Client: The site on this DUF47 domain-containing protein from Bacteroidia is a helical surface where hydrophobic side chains lie among charged and polar ones. How can a nanobody cover the former while satisfying the latter?

Target sequence: MKNSFFSKFTPKEPKFFPLLKQLSDVLSASSVLLVESMEHDLPTERADYYKQIKDMEREGDRLTHLIFDELSTTFITPFDREDIHDLASCMDDVIDGINSSAKRIVIYNPRPISESGKELSRLIHEEAINIGKAMDELETFRKNPKPLRDYCTQLHDIENQADDVYELFITKLFEEEKDCIELIKIKEIMHELEKTTDAAEHVGKILKNLIVKYS

Starting nanobody: QVQLQESGGGLVQAGGSLRLSCTTSGFRLIPGPASWFRQAPGEEREFVGAIIWVTDRTDYADSVEGRFTISRDNAKNTFYLQMNSLKTEDTAVYYCARAKKFTTYFGDEDKYAVWGQGTQVTVSS

Here is the predicted structure of the unmutated complex.
């Protein structure tokens, strides 16, 4: 009955490409929850989104450790072990950044998130989608590196947009917000969102180096 | 309340094709997998395939890979099972399911909180 199913579903020979794709799926799912969370201001709603995002962080952590365990027991890898490790670690860092942002929103309980905060969360989601597409290209980039290179360019461009959104918002925040406690809350949350976009762009840097190594 | 409704089941000759639909009604999409299961008479329910709603990434049971395709239409809150090259052993009640939480354990029935009522597919020789 229910227990007979595990052998059908559990991979018998886990491979790095499926695991990296699964980790990117967790990242994408977490980013959707973050974007949705920005539209809900009640403390109970914020706590519920954070609980779901924390579940994503736990799944991301599990997959990351599974990849590291596979690296420790596998002699032949599709590309450098360090690059596989760094891709997994960096995607986990983005998932952690999303979780940290949602956590701060619960703890600080600020006024409704600004349009700039919502825009940063949408840019994080756009980065997550590009990372997922890039993971799909890892099996074929040696034959045709252009799609992977284009995703790396997109990640860089999105990070530049996030920097611009953050800098403009911070300038206006210091000019317009009169409640110093609210200013601190908002600044800390926006900083976490911007750091998360930086972590996601770092995946693009790893992938660029990978293209150089194997092109 | 989230509800699932299957449609498209019926009788088909071996080698034929059939498309099942599963429509979600309720307040919002769940970010977890959307999956198809089937149960033949006297057998345990078995995994057929899944789609990750946010990424469109799919996974299939070995017995149906290359013959069955899962897709979705976000605007209609519907996902599909396209069954090609049907065999008599594909005869079963087909169920759609949605996970309560995100999971990569697509075929673990315990991960699915919302189930359809099932639709009969019969493949005659």
């Amino acid at each position: 009955m229910k227990n007979s199913f595990f052998s059908k579903f559990t991979p018998k020979e886990p491979k790095f490409f499926p695991l990296l794709k699964q980790l990117s799926d967790v990242l994408s799912a977490s980013s959707v929850l973050l974007v949705e969370s920005m539209e809900h201001d009640l403390p109970t709603e914020r706590a519920d989104y954070y609980k779901q995002i924390k579940d994503m962080e736990r799944e991301g952590d599990r997959l990351t450790h599974l990849i590291f365990d596979e690296l420790s027991t596998t002699f032949i890898t599709p590309f450098d072990r360090e690059d596989i490790h760094d891709l997994a670690s960096c995607m986990d860092d983005v998932i952690d950044g999303i979780n940290s942002s949602a956590k701060r929103i619960v703890i600080y309980n600020p006024r409704p998130i600004s349009e700039s905060g919502k825009e940063l969360s949408r840019l994080i989601h756009e980065e997550a989608i590009n990372i997922g597409k890039a993971m799909d290209e890892l099996e074929t980039f040696r034959k045709n590196p252009k799609p992977l290179r284009d995703y790396c360019t997109q990640l860089h461009d999105i990070e530049n947009q996030a920097d611009d959104v953050y800098e403009l918002f911070i300038t206006k925040l210091f000019e317009e917000e009169k409640d110093c406690i609210e200013l601190i809350k908002i600044k800390e949350i926006m900083h976490e969102l911007e750091k998360t976009t930086d972590a996601a762009e770092h995946v693009g840097k790893i992938l660029k180096n990978l293209i150089v190594k194997y092109s | 309340q989230v509800q699932l409704q299957e449609s498209g089941g019926g009788l088909v000759q071996a080698g034929g094709s059939l498309r099942l639909s599963c429509t979600t009604s309720g307040f919002r999409l769940i970010p977890g997998p959307a999956s198809w299961f089937r149960q033949a008479p006297g057998e345990e329910r078995e995994f057929v395939g899944a789609i990750i709603w946010v990424t469109d990434r799919t996974d299939y049971a070995d017995s149906v890979e290359g013959r069955f395709t899962i897709s979705r239409d976000n605007a209609k809150n519907t996902f599909y099972l396209q069954m090609n090259s049907l065999k008599t052993e594909d005869t079963a009640v087909y169920y759609c399911a949605r996970a309560k939480k995100f999971t990569t354990y697509f075929g673990d029935e315990d991960k699915y909180a919302v189930w359809g009522q099932g639709t009969q597919v019969t493949v005659s020789s």

Consultant: The starting binder lays F102 of CDR3 against target D25, V26, A29 and M56, while its R57, in CDR2, forms salt bridges with target D25 and D136. Numbering runs sequentially along each chain, not by an antibody scheme. All structures and outcomes here are computed predictions, plausible but unconfirmed by measurement. Each candidate is built on and compared with the best design so far, the template.

Client: In CDR3, K101 forms a salt bridge with target D55, while Y105 touches target F9 and hydrogen-bonds to R62. So if I introduce K101G and Y105N, does binding go down?

Consultant: No, predicted binding holds about steady, and the template stays. The pose shifts, and neither new residue keeps a stable contact. The old interactions seem dispensable, unless the shift compensates for them.

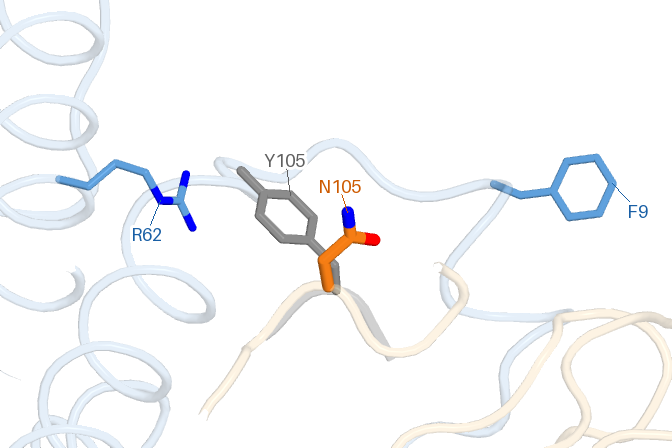
Y105N beside target F9 and R62, with the old side chain gray, the new one orange and target residues blue. In every panel, a dashed line is a polar contact in that particular model; the text follows the consensus of the predictions, so the two can differ.

Client: V54 in CDR2 rests on target S28, A29 and V32. Could V54F, with Y105E at the tyrosine touching target F9 and R62, cost the binder some grip?

Consultant: Yes, the modelled grip loosens. F54 keeps target A29 and V32 but loses S28, E105 finds no lasting partner, and binder R57 stops packing against target K21. Since the tyrosine's contacts seem dispensable, bulk at 54 or negative charge at 105 may be responsible.

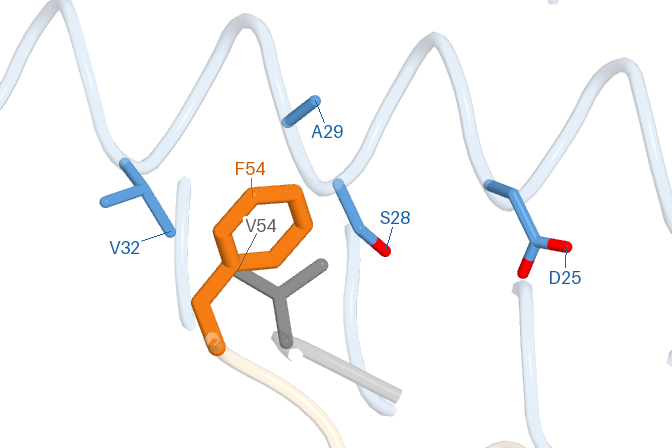
V54F beside target D25, S28, A29 and V32.

Client: Besides its salt bridges, binder R57 hydrogen-bonds to the backbone of target K21. Is R57H, with Y105L replacing that same tyrosine, predicted to improve on the template?

Consultant: No, it is a step backward, and the binder cannot be placed reliably. Histidine, shorter and mostly neutral, probably cannot replace arginine's charge pairing, but there are no dependable contacts to check.

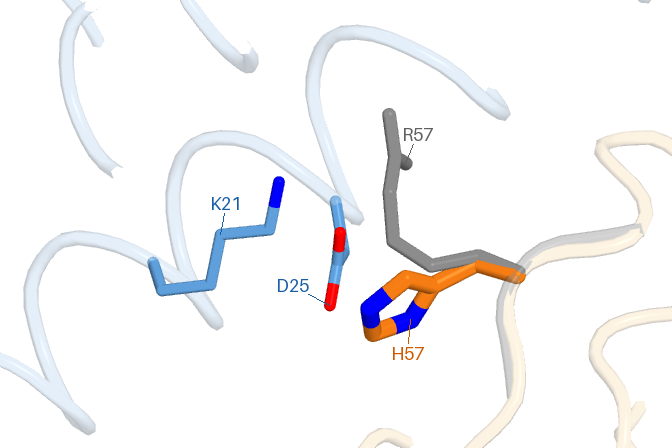
R57H near target K21 and D25, with the old binder laid onto the new pose.

Client: I30 in CDR1 has no stable contact. Were the binder to carry I30K and Y105Q, again changing the tyrosine on target F9 and R62, how would it fare?

Consultant: Likely better, and this candidate becomes the template. Q105 gives up target F9 but still touches and hydrogen-bonds to R62, while K30 stays unengaged. The pose shifts: binder P31 reaches target Q52 and binder T55 settles on target S28 and A29, while V54 loses target S28 and V32 and R57 loses target D136. A long, neutral amide may suit the target's arginine, though neither substitution can take sole credit.

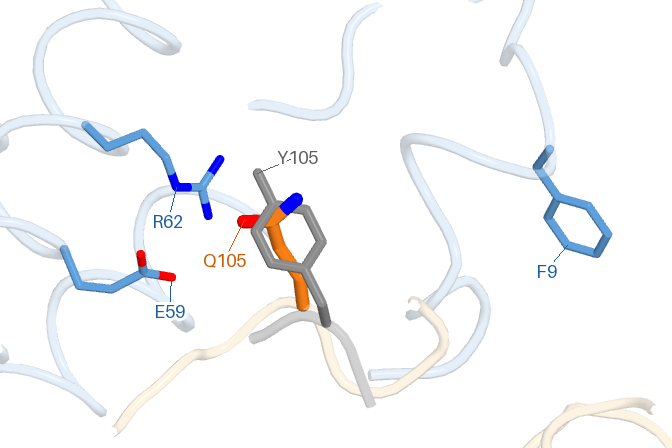
Y105Q beside target F9, E59 and R62.

Client: Neither L29 in CDR1 nor F106 in CDR3 steadily touches the target. If I introduce L29Y and F106Y, does binding go down?

Consultant: Yes, it is predicted to drop. Y29 meets target V32 and E36, and Y106 hydrogen-bonds to target D25. But the binder shifts, drawing its P31, I52 and T55 off target Q52, D25 and S28, respectively. The new contacts may not repay those displaced.

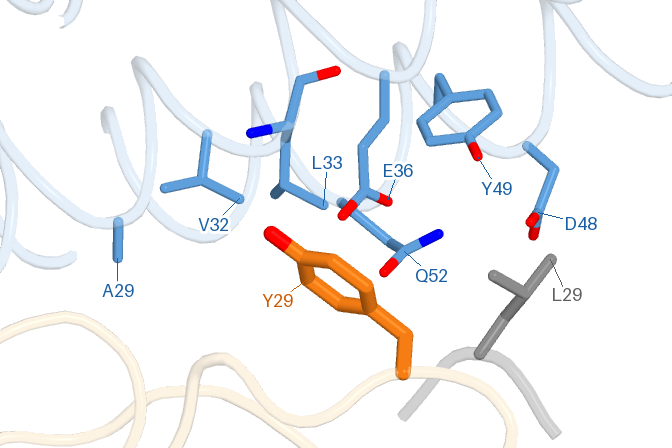
L29Y with target V32, E36, D48 and Q52.

Client: In CDR1, P31 lies against target Q52 and M56, while G32 has no regular partner. Could P31L with G32F weaken the grip?

Consultant: Yes, the predicted grip loosens greatly. The binder adopts a different pose, with L31 on target A29 and F32 just grazing target Q52. This stretch of loop probably lacks room for so much bulk.

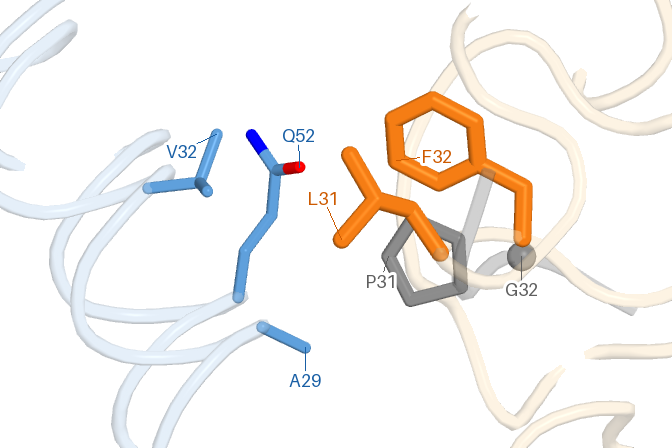
P31L and G32F near target A29, V32 and Q52, with the old binder laid onto the new pose.

Client: Binder Q105 hydrogen-bonds to target R62. Is Q105L, with G32F at that unengaged glycine, predicted to be an improvement?

Consultant: No, a step backward. L105 only brushes target R62, F32 makes no lasting contact, and the pose shifts. Leucine's inability to form a side-chain hydrogen bond may matter, as may the loss of glycine's flexibility.

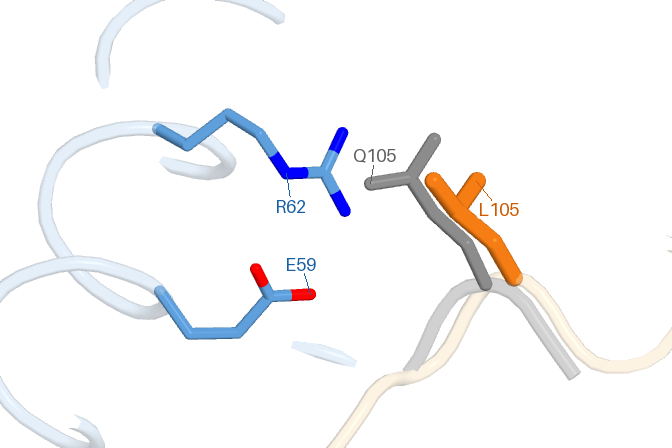
Q105L beside target E59 and R62.

Client: I52 in CDR2 leans on target D25, while G107 in CDR3 has no steady contact. How would a binder carrying I52V and G107E fare?

Consultant: Likely worse than the template. V52 still reaches target D25, and E107 engages nothing. The pose shifts, taking binder P31 off target Q52 and T55 off target S28 and A29, but contacts at the substituted positions don't explain why.

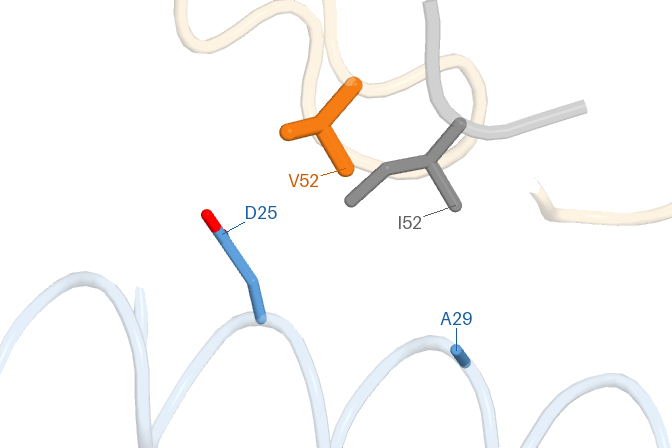
I52V beside target D25 and A29.

Client: Binder L29 is unengaged, and P31 touches target Q52 and M56. If I introduce L29Y and P31A, does binding go down?

Consultant: No, predicted binding goes up, and both substitutions join the template. Y29 now lies against target D48 and Q52, while A31 keeps target Q52. Replacing rigid proline with a small residue may let the loop seat the tyrosine there. L29Y sits elsewhere in the weaker candidate with F106Y, so context appears to matter.

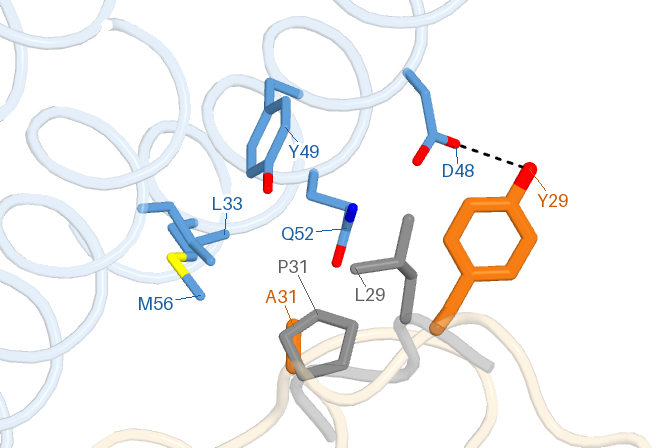
P31A and L29Y with target D48, Q52 and M56.

Client: T104 in CDR3 hydrogen-bonds to target E59 through both backbone and side chain, and binder A31 touches target Q52. Could A31G with T104D cost some grip?

Consultant: Yes, the expected grip loosens sharply, and no trustworthy pose emerges. Aspartate would replace a hydroxyl donor with a negative charge beside the target's glutamate, probably causing repulsion. Glycine may also leave CDR1 too floppy.

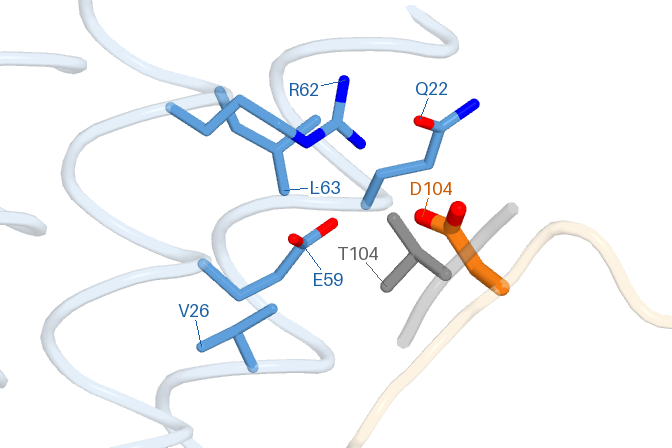
T104D with target Q22, E59 and R62.

Client: Binder V54 now touches target A29, and K101 rests on target D55. Is V54W with K101Y predicted to improve on the template?

Consultant: No, it is a large step backward. W54 hydrogen-bonds to target S28 and spreads over A29, V32 and H125, while Y101 meets target Q52. The pose shifts, and binder T55 loses target S28 and A29. The large rings may gain their contacts at the expense of overall fit.

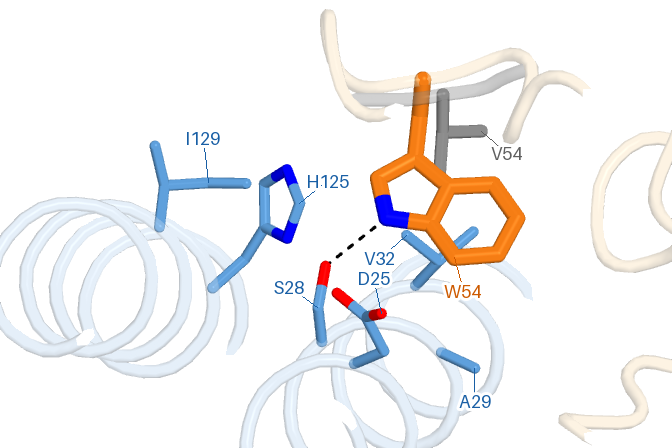
V54W near target S28, A29, V32 and H125, with the old binder laid onto the new pose.

Client: Binder F102 now nestles against target V26, A29, M56 and E59, and I52 against target D25. With I52V and F102V, how would the binder fare?

Consultant: Likely worse. V102 touches target D55, M56 and E59 but no longer V26 or A29, and V52 loses its contact. New hydrogen bonds from CDR1 apparently cannot offset the shorter side chains' lost packing.

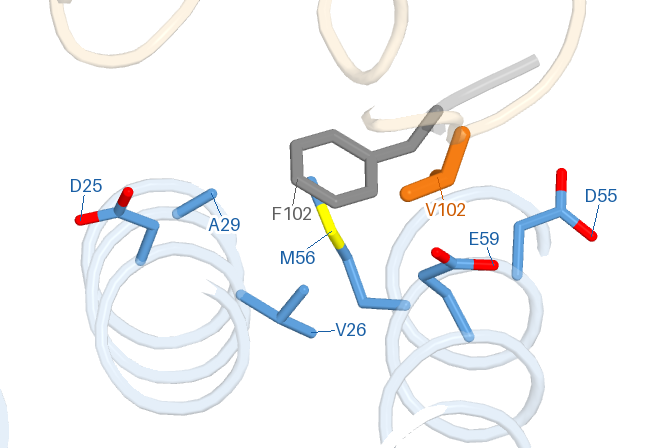
F102V with target V26, A29, D55, M56 and E59.

Client: T55 in CDR2 sits on target S28 and A29, and binder T104 hydrogen-bonds to target E59. If I introduce T55Y and T104D, does binding go down?

Consultant: Yes, computed binding drops. Y55 touches target D25 and A29, while D104 loses the bonds to target E59 and merely skims R62. In the shifted pose, binder R57 stops packing against target K21 and D25. Repulsion at 104 is again plausible, as is crowding at 55.

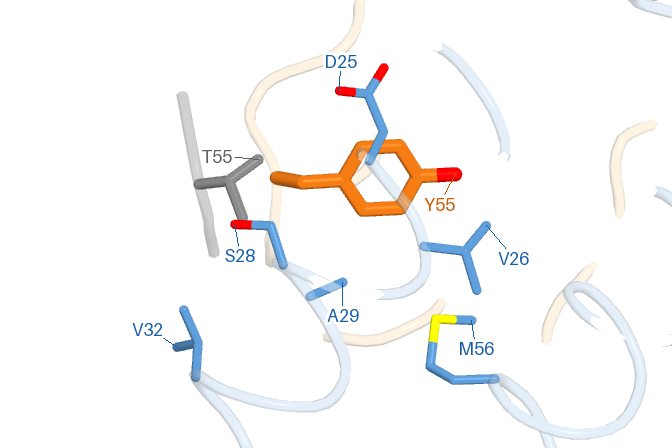
T55Y beside target D25, S28 and A29.

Client: Could A31L and F102N, changing the alanine on target Q52 and the ring on target V26, A29, M56 and E59, cost the binder some grip?

Consultant: Yes, the predicted grip is far weaker, with no reliable placement. Polar asparagine is probably a poor match for that largely hydrophobic patch, and leucine may crowd CDR1.

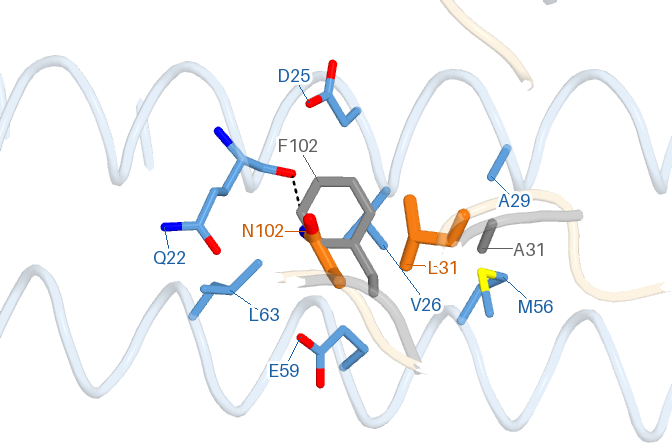
F102N and A31L with target V26, A29, M56 and E59, with the old binder laid onto the new pose.

Client: Binder Y29 lies against target D48 and Q52, and T103 in CDR3 hardly reaches target E59. Is Y29K with T103H predicted to be an improvement?

Consultant: No, roughly equal, so the template stays. K29 forms a salt bridge with target D48, and H103 remains at the fringe of target E59. Charge pairing may stand in for the ring's packing.

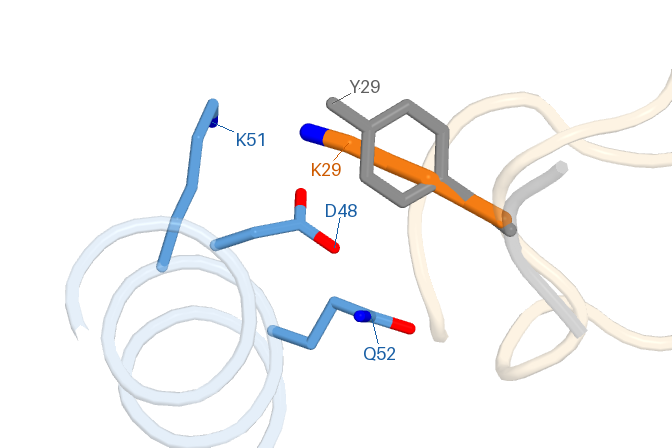
Y29K beside target D48, K51 and Q52.

Client: A34 in CDR1 and G107 in CDR3 both lack stable contacts. Were the binder to carry A34L and G107S, how would it fare?

Consultant: Likely on par with the template, so neither is kept. Neither new residue engages the target, which may explain the tolerance. Elsewhere, binder A31 gains a backbone hydrogen bond to target Q52, and R57 loses its packing against target K21.

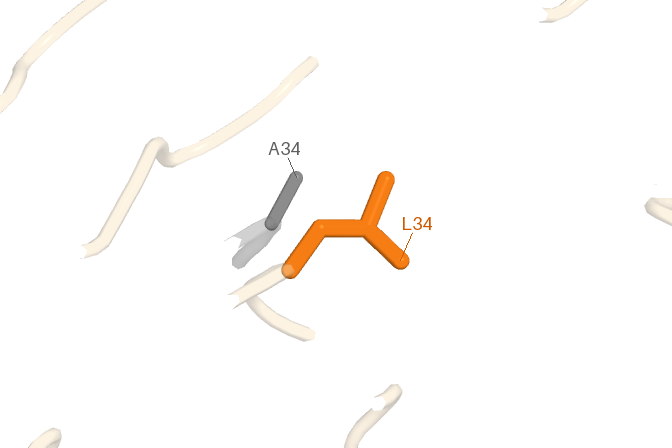
A34L, with no target residue close enough to be drawn.

Client: Which design comes out best overall?

Consultant: The one carrying L29Y, I30K, P31A and Y105Q. It is predicted to be far better than the start, with moderate confidence in its interface.

Final sequence: QVQLQESGGGLVQAGGSLRLSCTTSGFRYKAGPASWFRQAPGEEREFVGAIIWVTDRTDYADSVEGRFTISRDNAKNTFYLQMNSLKTEDTAVYYCARAKKFTTQFGDEDKYAVWGQGTQVTVSS

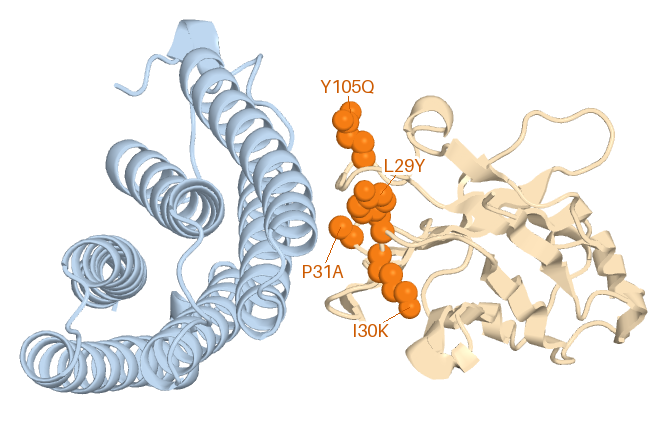
The final complex, with the target pale blue, the binder pale orange and side chains that differ from the start as orange spheres.

Client: What does this target want from a binder?

Consultant: The substitutions all come in pairs, so preferences at single positions are inferences. In CDR3, the predictions favor a large hydrophobic ring at 102 over target V26, A29 and M56, a neutral hydrogen-bond donor at 104 for target E59, and glutamine at 105 beside target R62. In CDR2, they favor I52 and positively charged R57 against target D25, with compact V54 and T55 over the target's S28 and A29 patch. In CDR1, they favor alanine at 31 against target Q52, and tyrosine or lysine at 29 facing target D48. They argue against bulk at binder positions 31, 32, 54 and 55, a small or polar residue at 102, and acidic side chains at 104, 105 or 107.